Engineer: The target is a bacterial DUF6434 domain-containing protein: MAGRITPMSMVMTMADKRDWHSDPITSDTLIDGGYKTTQNVRRFFKAQIGDHFKFDRAFMAWMKSRQGATMGDAVREWCAREAGK

The starting antibody Fv is: VH: EVQLVQSGAEVKKPGASVKVSCKASGYDITYVNMHWVRQAPGQGLEWIGGIQGVNGNTVYRRKFQGRVTMTADTSTSTVYMELSSLRSEDTAVYYCARETFIYPFDVWGQGTLVTVSS VL: DVQVTQSPSSLSASVGDRVTITCRSSQSVPVYNGYTYLSWYLHKPGKAPQLLIYEASNLASGVPDRFSGSGSGTDFTLTISSLQPEDFATYYCMQIQGTTYTFGQGTKVEIK

Co-folded model of the target and the binder:
Amino acid sequence: MAGRITPMSMVMTMADKRDWHSDPITSDTLIDGGYKTTQNVRRFFKAQIGDHFKFDRAFMAWMKSRQGATMGDAVREWCAREAGK
Amino acid sequence: EVQLVQSGAEVKKPGASVKVSCKASGYDITYVNMHWVRQAPGQGLEWIGGIQGVNGNTVYRRKFQGRVTMTADTSTSTVYMELSSLRSEDTAVYYCARETFIYPFDVWGQGTLVTVSS
Amino acid sequence: DVQVTQSPSSLSASVGDRVTITCRSSQSVPVYNGYTYLSWYLHKPGKAPQLLIYEASNLASGVPDRFSGSGSGTDFTLTISSLQPEDFATYYCMQIQGTTYTFGQGTKVEIK
Repeated sequence: MAGRITPMSMVMTMADKRDWHSDPITSDTLIDGGYKTTQNVRRFFKAQIGDHFKFDRAFMAWMKSRQGATMGDAVREWCAREAGK
Repeated sequence: EVQLVQSGAEVKKPGASVKVSCKASGYDITYVNMHWVRQAPGQGLEWIGGIQGVNGNTVYRRKFQGRVTMTADTSTSTVYMELSSLRSEDTAVYYCARETFIYPFDVWGQGTLVTVSS
Repeated sequence: DVQVTQSPSSLSASVGDRVTITCRSSQSVPVYNGYTYLSWYLHKPGKAPQLLIYEASNLASGVPDRFSGSGSGTDFTLTISSLQPEDFATYYCMQIQGTTYTFGQGTKVEIK
């Protein structure tokens, strides 16, 4: 499991099979092979980043290609892409 | 606009309890953390503890363990902090502050003055 | 456990001066994936604190670029390149270690 030192990160979900529609998402949640871009995922990103967060095709593809990365890694990737614009 | 709005000032006697609320707007508290920080007169900022919105799990600074309880009500977008067995040294302004993955304490409530007097 | 000490405890400066505030932690500030969990806040009486710097050196949204942060390990610095009248306040650093959040004792900046 990709470790990180983040606030409140000691609360980790059991990582067998994730329901991306309803299972809780935290910054330590791993992107797995069943990843889907759901409303739960969109609400996670909007809470972390703000209402200006939007998926585009490139970022959606990145998410699907990054099995093993955390949702926190995804927040930073999106922010890095926005800074490069 | 993201805002945190806290409940009003409280005056308490030693030994009582106080419960301060923090209502969030402009974001979904489920996906972020909320913390409580206080400042006693003439003193610096002091972290009390935090709560995860997603599951209600809490972490408290050791000196408050056993006297503080934090809860979250996602249906009303409100977080609470209850501090019991109040002492005069608990007189302070109490702030709530949110934490996202990147930004520690990026938005703060306006503060709630709690006065503990004999 | 972790102690965070700021230097100086207070200072007086004139508008336009360069101001430097130091934050020292008794233990090395954690780094994860290159991100150092050290932040800086501004606090004025009667107002809520305001985040200035996160991850040691990144400016928070809306913070003027006269503010900068630097440092690593145990020693960190907040610099105000040209002090403005609105910058008189108390400044705090804050460290995150594990699940514990620790503020420095504060540095009061007074404008002459």

Analyst: All structures and binding effects here are computed estimates, with no experimental test behind them.

Engineer: Numbering each chain sequentially, with HC for heavy and LC for light, what does HC N33D in CDR-H1 do?

Analyst: Predicted binding is much stronger. The asparagine rests against target M8, while the aspartate sits against target I5. The two side chains are similar in size, so the new negative charge may suit a target segment that includes R4, although no salt bridge appears to confirm that. This design becomes the running best.

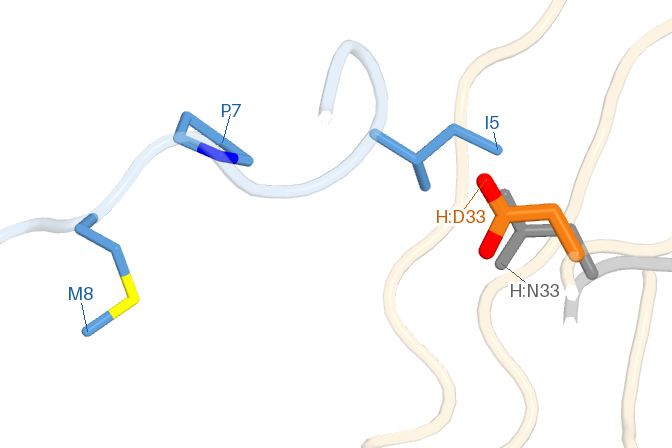
HC N33D is shown with target I5, P7 and M8, with the old side chain gray, the new one orange and target residues blue. These views use one predicted model apiece and draw its polar contacts as dashes; the discussion ignores those that don't recur across predictions.

Engineer: What about HC G50V+N57S, both in CDR-H2?

Analyst: Computed binding goes down. HC G50 grazes target I5, and HC N57 grazes target I5 and T6, but neither replacement keeps a steady contact. HC F101 gains packing against target V75, which evidently does not compensate. The effects of the two mutations cannot be separated, and neither is kept.

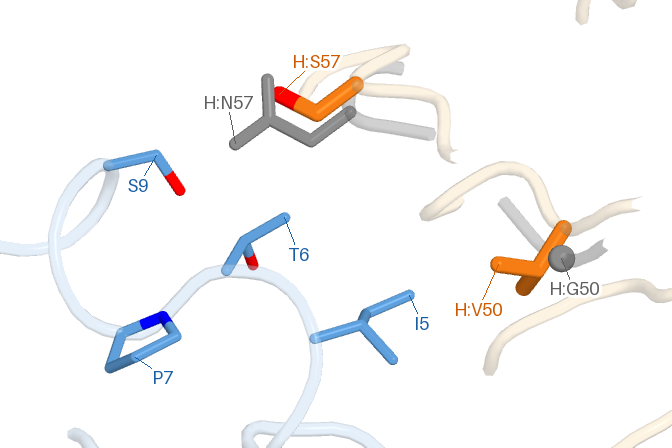
HC G50V+N57S is shown beside target I5, T6, P7 and S9.

Engineer: How does LC Y35E in CDR-L1 compare with the running best?

Analyst: It is predicted to bind worse. The tyrosine lies against target R76. Glutamate still touches that arginine and forms salt bridges with both it and target R4. Exposed charge pairs compete with water, so these may be worth less than a broad aromatic ring against arginine. The tyrosine stays.

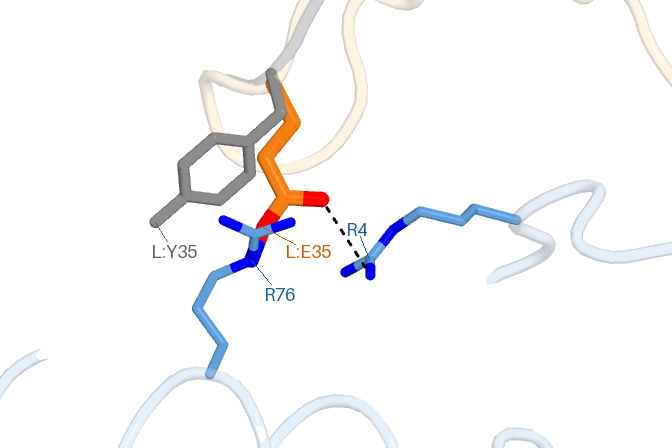
LC Y35E appears with target R4 and R76.

Engineer: And HC Y27W+Y31I in CDR-H1?

Analyst: Predicted binding is far weaker. HC Y27 has no stable target contact, but HC Y31 hydrogen-bonds to target N40, packs against target R43, F44 and A47, and has a backbone hydrogen bond with target Q48. The variant has no reliable bound arrangement. Losing the ring and hydroxyl of HC Y31 is a plausible cause, though the tryptophan could also disturb the loop.

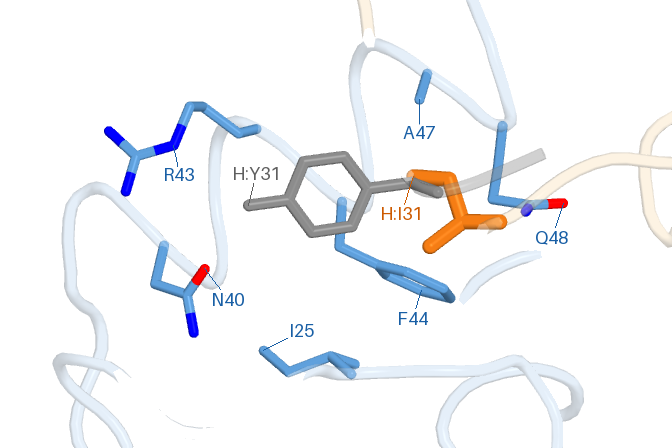
HC Y31I is drawn among target N40, R43, F44, A47 and Q48.

Engineer: What happens with HC F101W in CDR-H3?

Analyst: Computed binding drops sharply. The phenylalanine fits against target S27, G72 and R76, with a backbone hydrogen bond to target Q48. With tryptophan, the antibody cannot be placed with confidence. I infer that this spot suits the shape of a single ring, and that being aromatic is not enough.

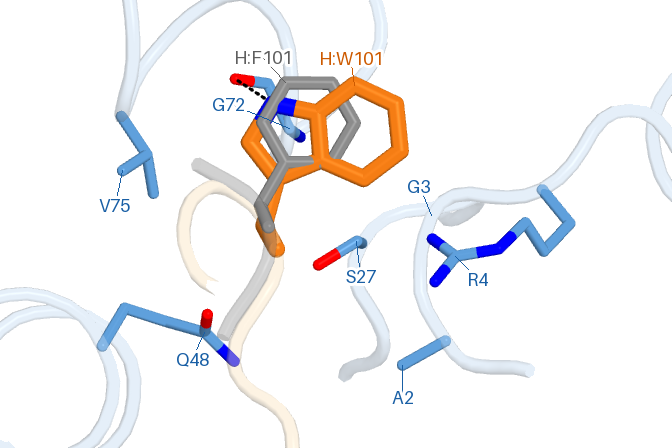
HC F101W is shown near target R4, S27, Q48, G72 and V75.

Engineer: What is the effect of HC T58M in CDR-H2?

Analyst: Predicted binding is essentially unchanged. Threonine and methionine both just brush target I5, so the longer, more hydrophobic side chain seems to find nothing extra to hold. The running best still carries only HC N33D.

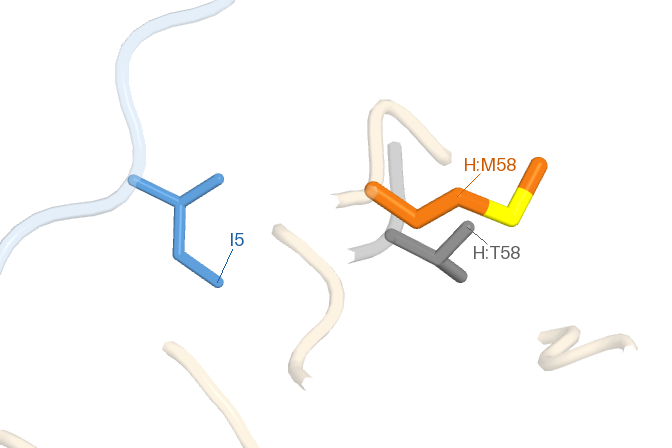
HC T58M appears beside target I5.

Engineer: How does HC T100H in CDR-H3 fare?

Analyst: That design is predicted to bind much worse. The threonine leans on target Q48, and its backbone hydrogen-bonds to the backbone of target M1. The histidine complex is too uncertain to assign contacts. A rigid ring close to the main chain may fit poorly here.

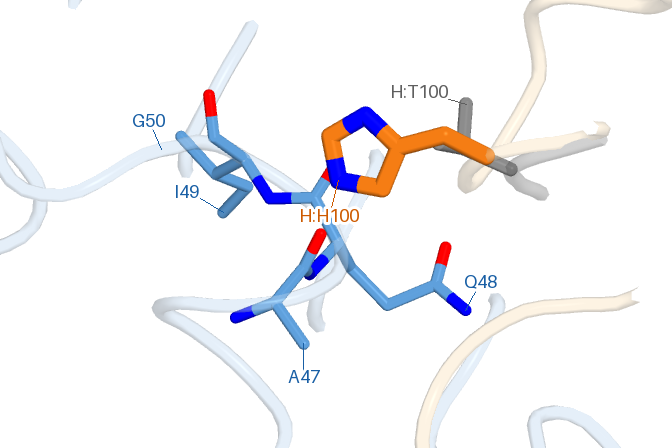
HC T100H is laid onto the earlier design's pose, near target A47, Q48, I49 and G50.

Engineer: What does LC N33Y in CDR-L1 do?

Analyst: It is predicted to impair binding. The asparagine makes glancing contact with target D73, while the tyrosine settles on no target residue. A small polar group may suit this edge better than a large ring, but so faint a contact explains little.

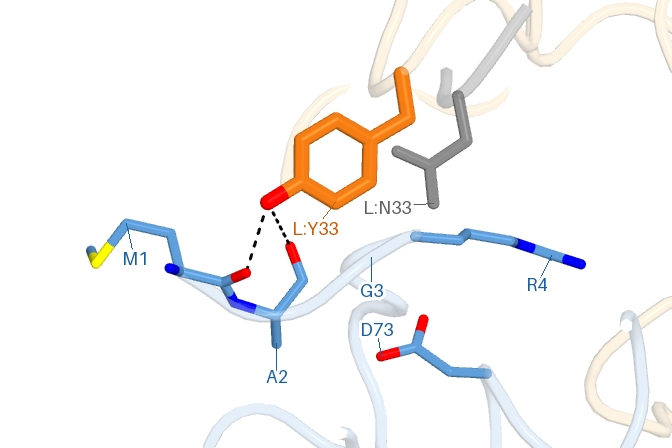
LC N33Y is drawn with target M1, A2, G3, R4 and D73.

Engineer: And HC T100M?

Analyst: Predicted binding is greatly reduced. In place of threonine's contacts with target Q48 and the M1 backbone, there is no dependable picture of the complex. Methionine is flexible, so rigidity cannot be the whole problem at this position. Its lack of a good hydrogen-bonding group might matter next to a glutamine.

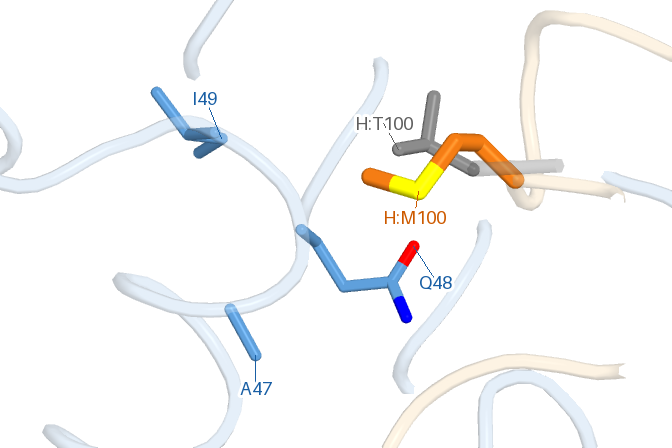
HC T100M is shown alongside target A47, Q48 and I49.

Engineer: What comes of HC V54A in CDR-H2?

Analyst: Computed binding goes up. Valine presses against target P24, whereas alanine only skims target P24, I25 and T26. Removing the branched side chain may let the two loops sit together more comfortably, though the contacts alone do not establish that. The running best is now HC N33D+V54A.

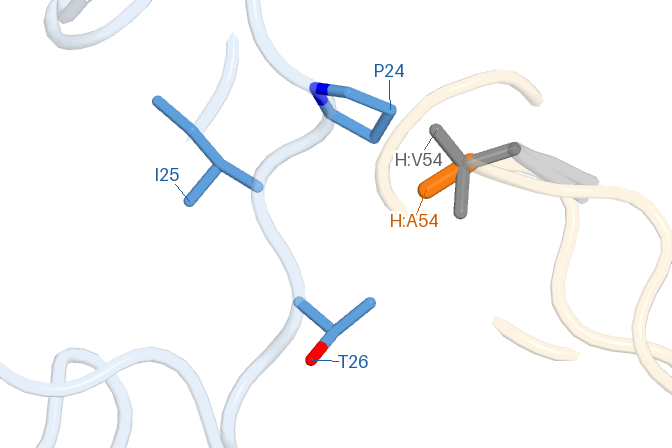
HC V54A appears next to target P24, I25 and T26.

Engineer: How about HC I102D + LC Y35F, in CDR-H3 and CDR-L1?

Analyst: The pair is predicted to bind far worse. In the running best, HC I102 packs against target V75 and R76, and LC Y35 also meets that arginine. The variant has no trustworthy placement. Putting a carboxylate where a hydrophobic side chain sits could be costly even beside an arginine, but the lost tyrosine hydroxyl may contribute too.

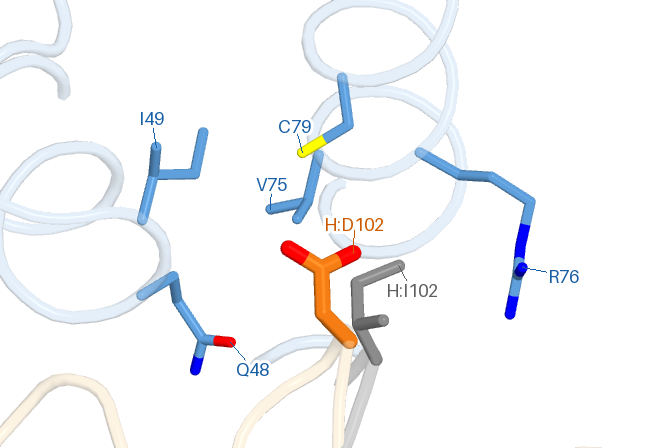
HC I102D is overlaid on the earlier design's pose, with target Q48, I49, V75, R76 and C79.

Engineer: What about HC F101W + LC E55Q, which brings in CDR-L2?

Analyst: Predicted binding is much weaker. These mutations replace the ring that meets target S27, G72 and R76, and neutralize the glutamate that forms a salt bridge with target R76. No convincing complex emerges. HC F101W already causes a large predicted loss alone, so this says little about LC E55Q itself.

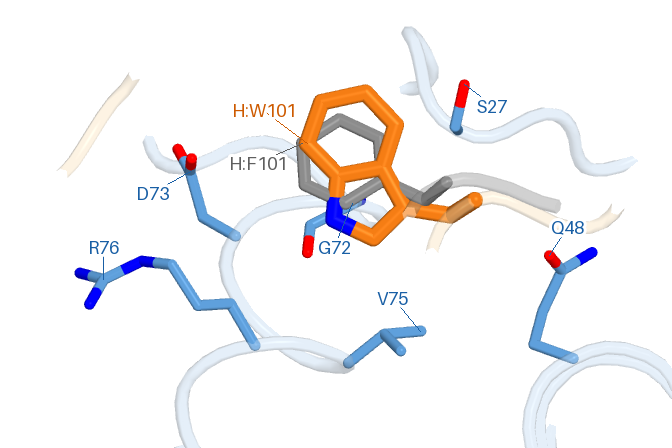
HC F101W is drawn among target S27, Q48, G72, D73, V75 and R76.

Engineer: Where does HC T100D land?

Analyst: Computed binding falls steeply. Threonine rests on target Q48 in the running best, and the aspartate design has no well-defined position on the target. A short, negative side chain may be a poor partner for nearby backbone carbonyls. The predicted benefit of aspartate at HC position 33 does not transfer here.

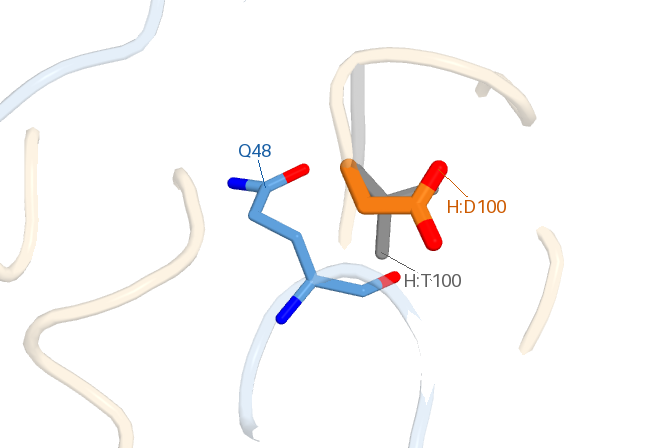
HC T100D is laid onto the earlier design's pose beside target Q48.

Engineer: And HC Y31R+R98W, in CDR-H1 and CDR-H3?

Analyst: Together they are predicted to impair binding severely. HC Y31 spans the target helix from N40 to Q48, while HC R98 only grazes target A47. The new contacts cannot be read reliably. Arginine in the tyrosine's place might be repelled by target R43, and tryptophan might distort the base of CDR-H3.

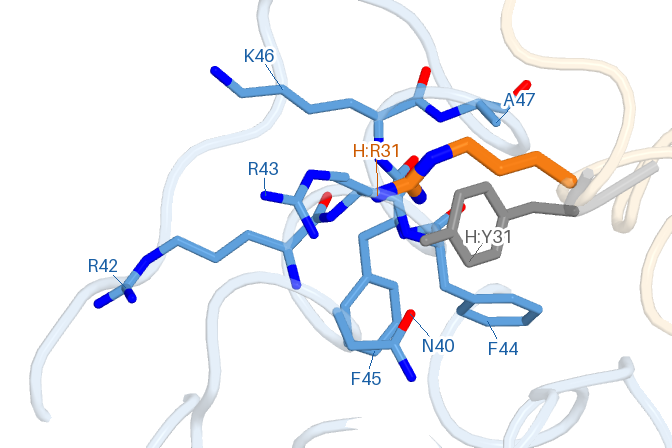
HC Y31R is superimposed on the earlier design's pose, near target N40, R43, F44 and A47.

Engineer: What does HC F101N give?

Analyst: Predicted binding is far weaker. Asparagine offers little of the nonpolar surface that phenylalanine sets against target S27, G72 and R76, and the binding mode becomes uncertain. Taken with tryptophan, this suggests that both shape and hydrophobicity matter here.

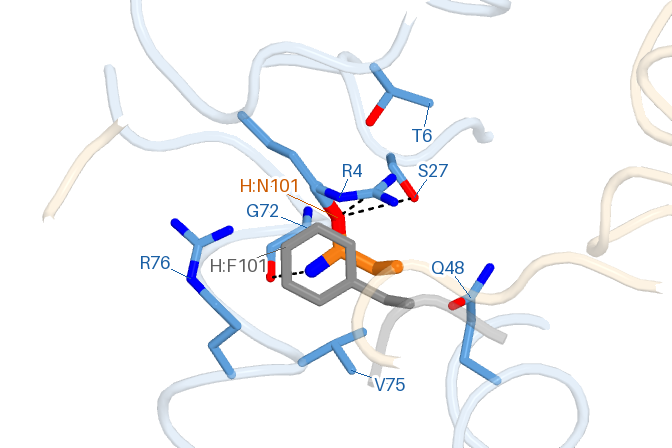
HC F101N is shown with target S27, Q48, G72, V75 and R76.

Engineer: How does HC R98Y+T100N in CDR-H3 compare?

Analyst: It is predicted to bind much worse. The original arginine lightly touches target A47 and the threonine meets target Q48, but the variant gives no credible arrangement to compare. The asparagine is a suspect, given the earlier mutations at that position, though it is not isolated from the tyrosine.

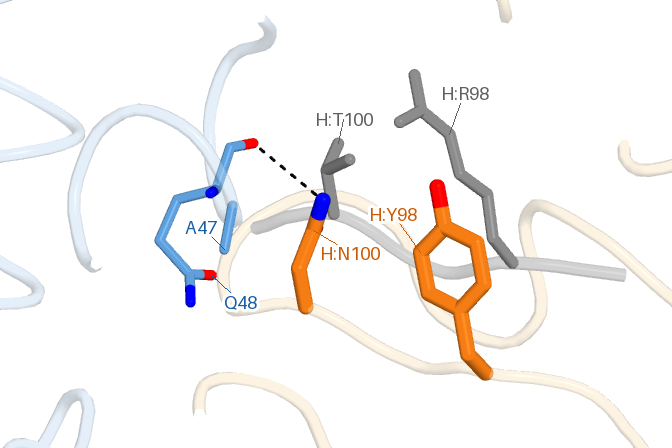
HC R98Y+T100N appears beside target A47 and Q48.

Engineer: What about HC Y31N+A54T, in CDR-H1 and CDR-H2?

Analyst: Computed binding goes down by a large margin, and the complex is poorly defined. Asparagine can hydrogen-bond, but probably cannot cover target R43, F44 and A47 as tyrosine does. Threonine also restores a valine-like branch near target P24, I25 and T26. Either could hurt, and the running best remains HC N33D+V54A.

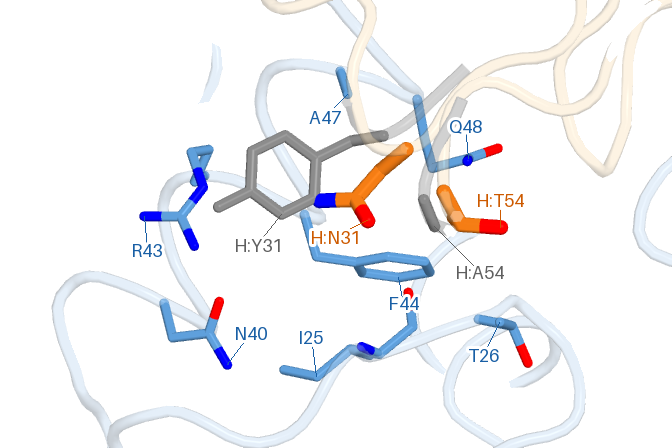
HC Y31N+A54T is drawn with target I25, T26, N40, R43, F44 and A47.

Engineer: What happens with HC T30R+T100R, in CDR-H1 and CDR-H3?

Analyst: Predicted binding is improved, and both mutations join the running best. HC R100 keeps threonine's packing against target Q48 and adds hydrogen bonds to the backbone of target Q48 and I49. HC I102 also gains contact with target C79. Arginine may reach carbonyls with its donor groups in a way that histidine, methionine, aspartate and asparagine cannot.

HC T30 has no steady target contact, and HC R30 comes close to the like charge of target R43. That makes HC T100R the likelier source of the gain, but neither mutation is assessed alone, so the credit belongs to the pair.

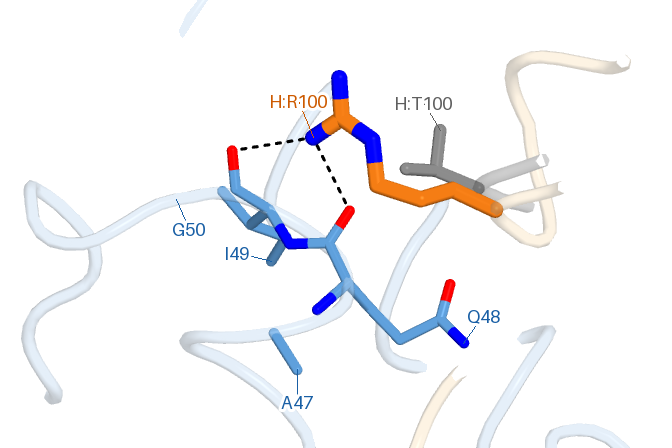
HC T100R is shown next to target A47, Q48, I49 and G50.

Engineer: Which design is best overall?

Analyst: HC N33D+V54A+T30R+T100R, with the LC unchanged, is predicted to bind far better than the start, and its modeled interface is confident. Its sequence is: VH: EVQLVQSGAEVKKPGASVKVSCKASGYDIRYVDMHWVRQAPGQGLEWIGGIQGANGNTVYRRKFQGRVTMTADTSTSTVYMELSSLRSEDTAVYYCARERFIYPFDVWGQGTLVTVSS VL: DVQVTQSPSSLSASVGDRVTITCRSSQSVPVYNGYTYLSWYLHKPGKAPQLLIYEASNLASGVPDRFSGSGSGTDFTLTISSLQPEDFATYYCMQIQGTTYTFGQGTKVEIK

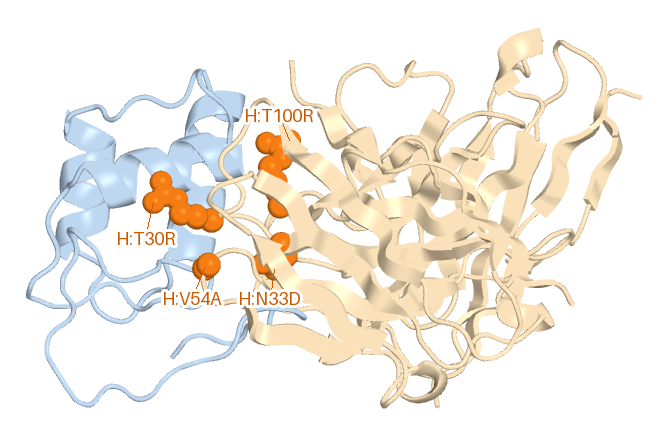
The whole final complex shows the target in pale blue and the binder in pale orange, with side chains that differ from the start as orange spheres.

Engineer: What does this target want from a binder?

Analyst: The predictions favor a hold on two helical patches. Against target N40 to Q48, they favor tyrosine at HC position 31, offering a ring and a hydrogen-bonding group, with HC V32 beside it on target A47. Around target G72 to C79, they favor the single ring of HC F101, hydrophobic HC I102 and aromatic LC Y35. All three meet target R76, which also pairs with LC E55. The evidence for HC Y31, HC I102 and LC E55 rests on contacts and combined mutations, so it is less direct.

Elsewhere, the modeled preferences are aspartate at HC position 33, a small alanine at HC position 54 and, alongside HC R30, an arginine at HC position 100 that reaches the target backbone. The predictions argue against histidine, methionine or aspartate at HC position 100, a larger ring or small polar residue at HC position 101, and tyrosine at LC position 33. They also disfavor trading the packing around target R76 for acidic side chains, even when new salt bridges form.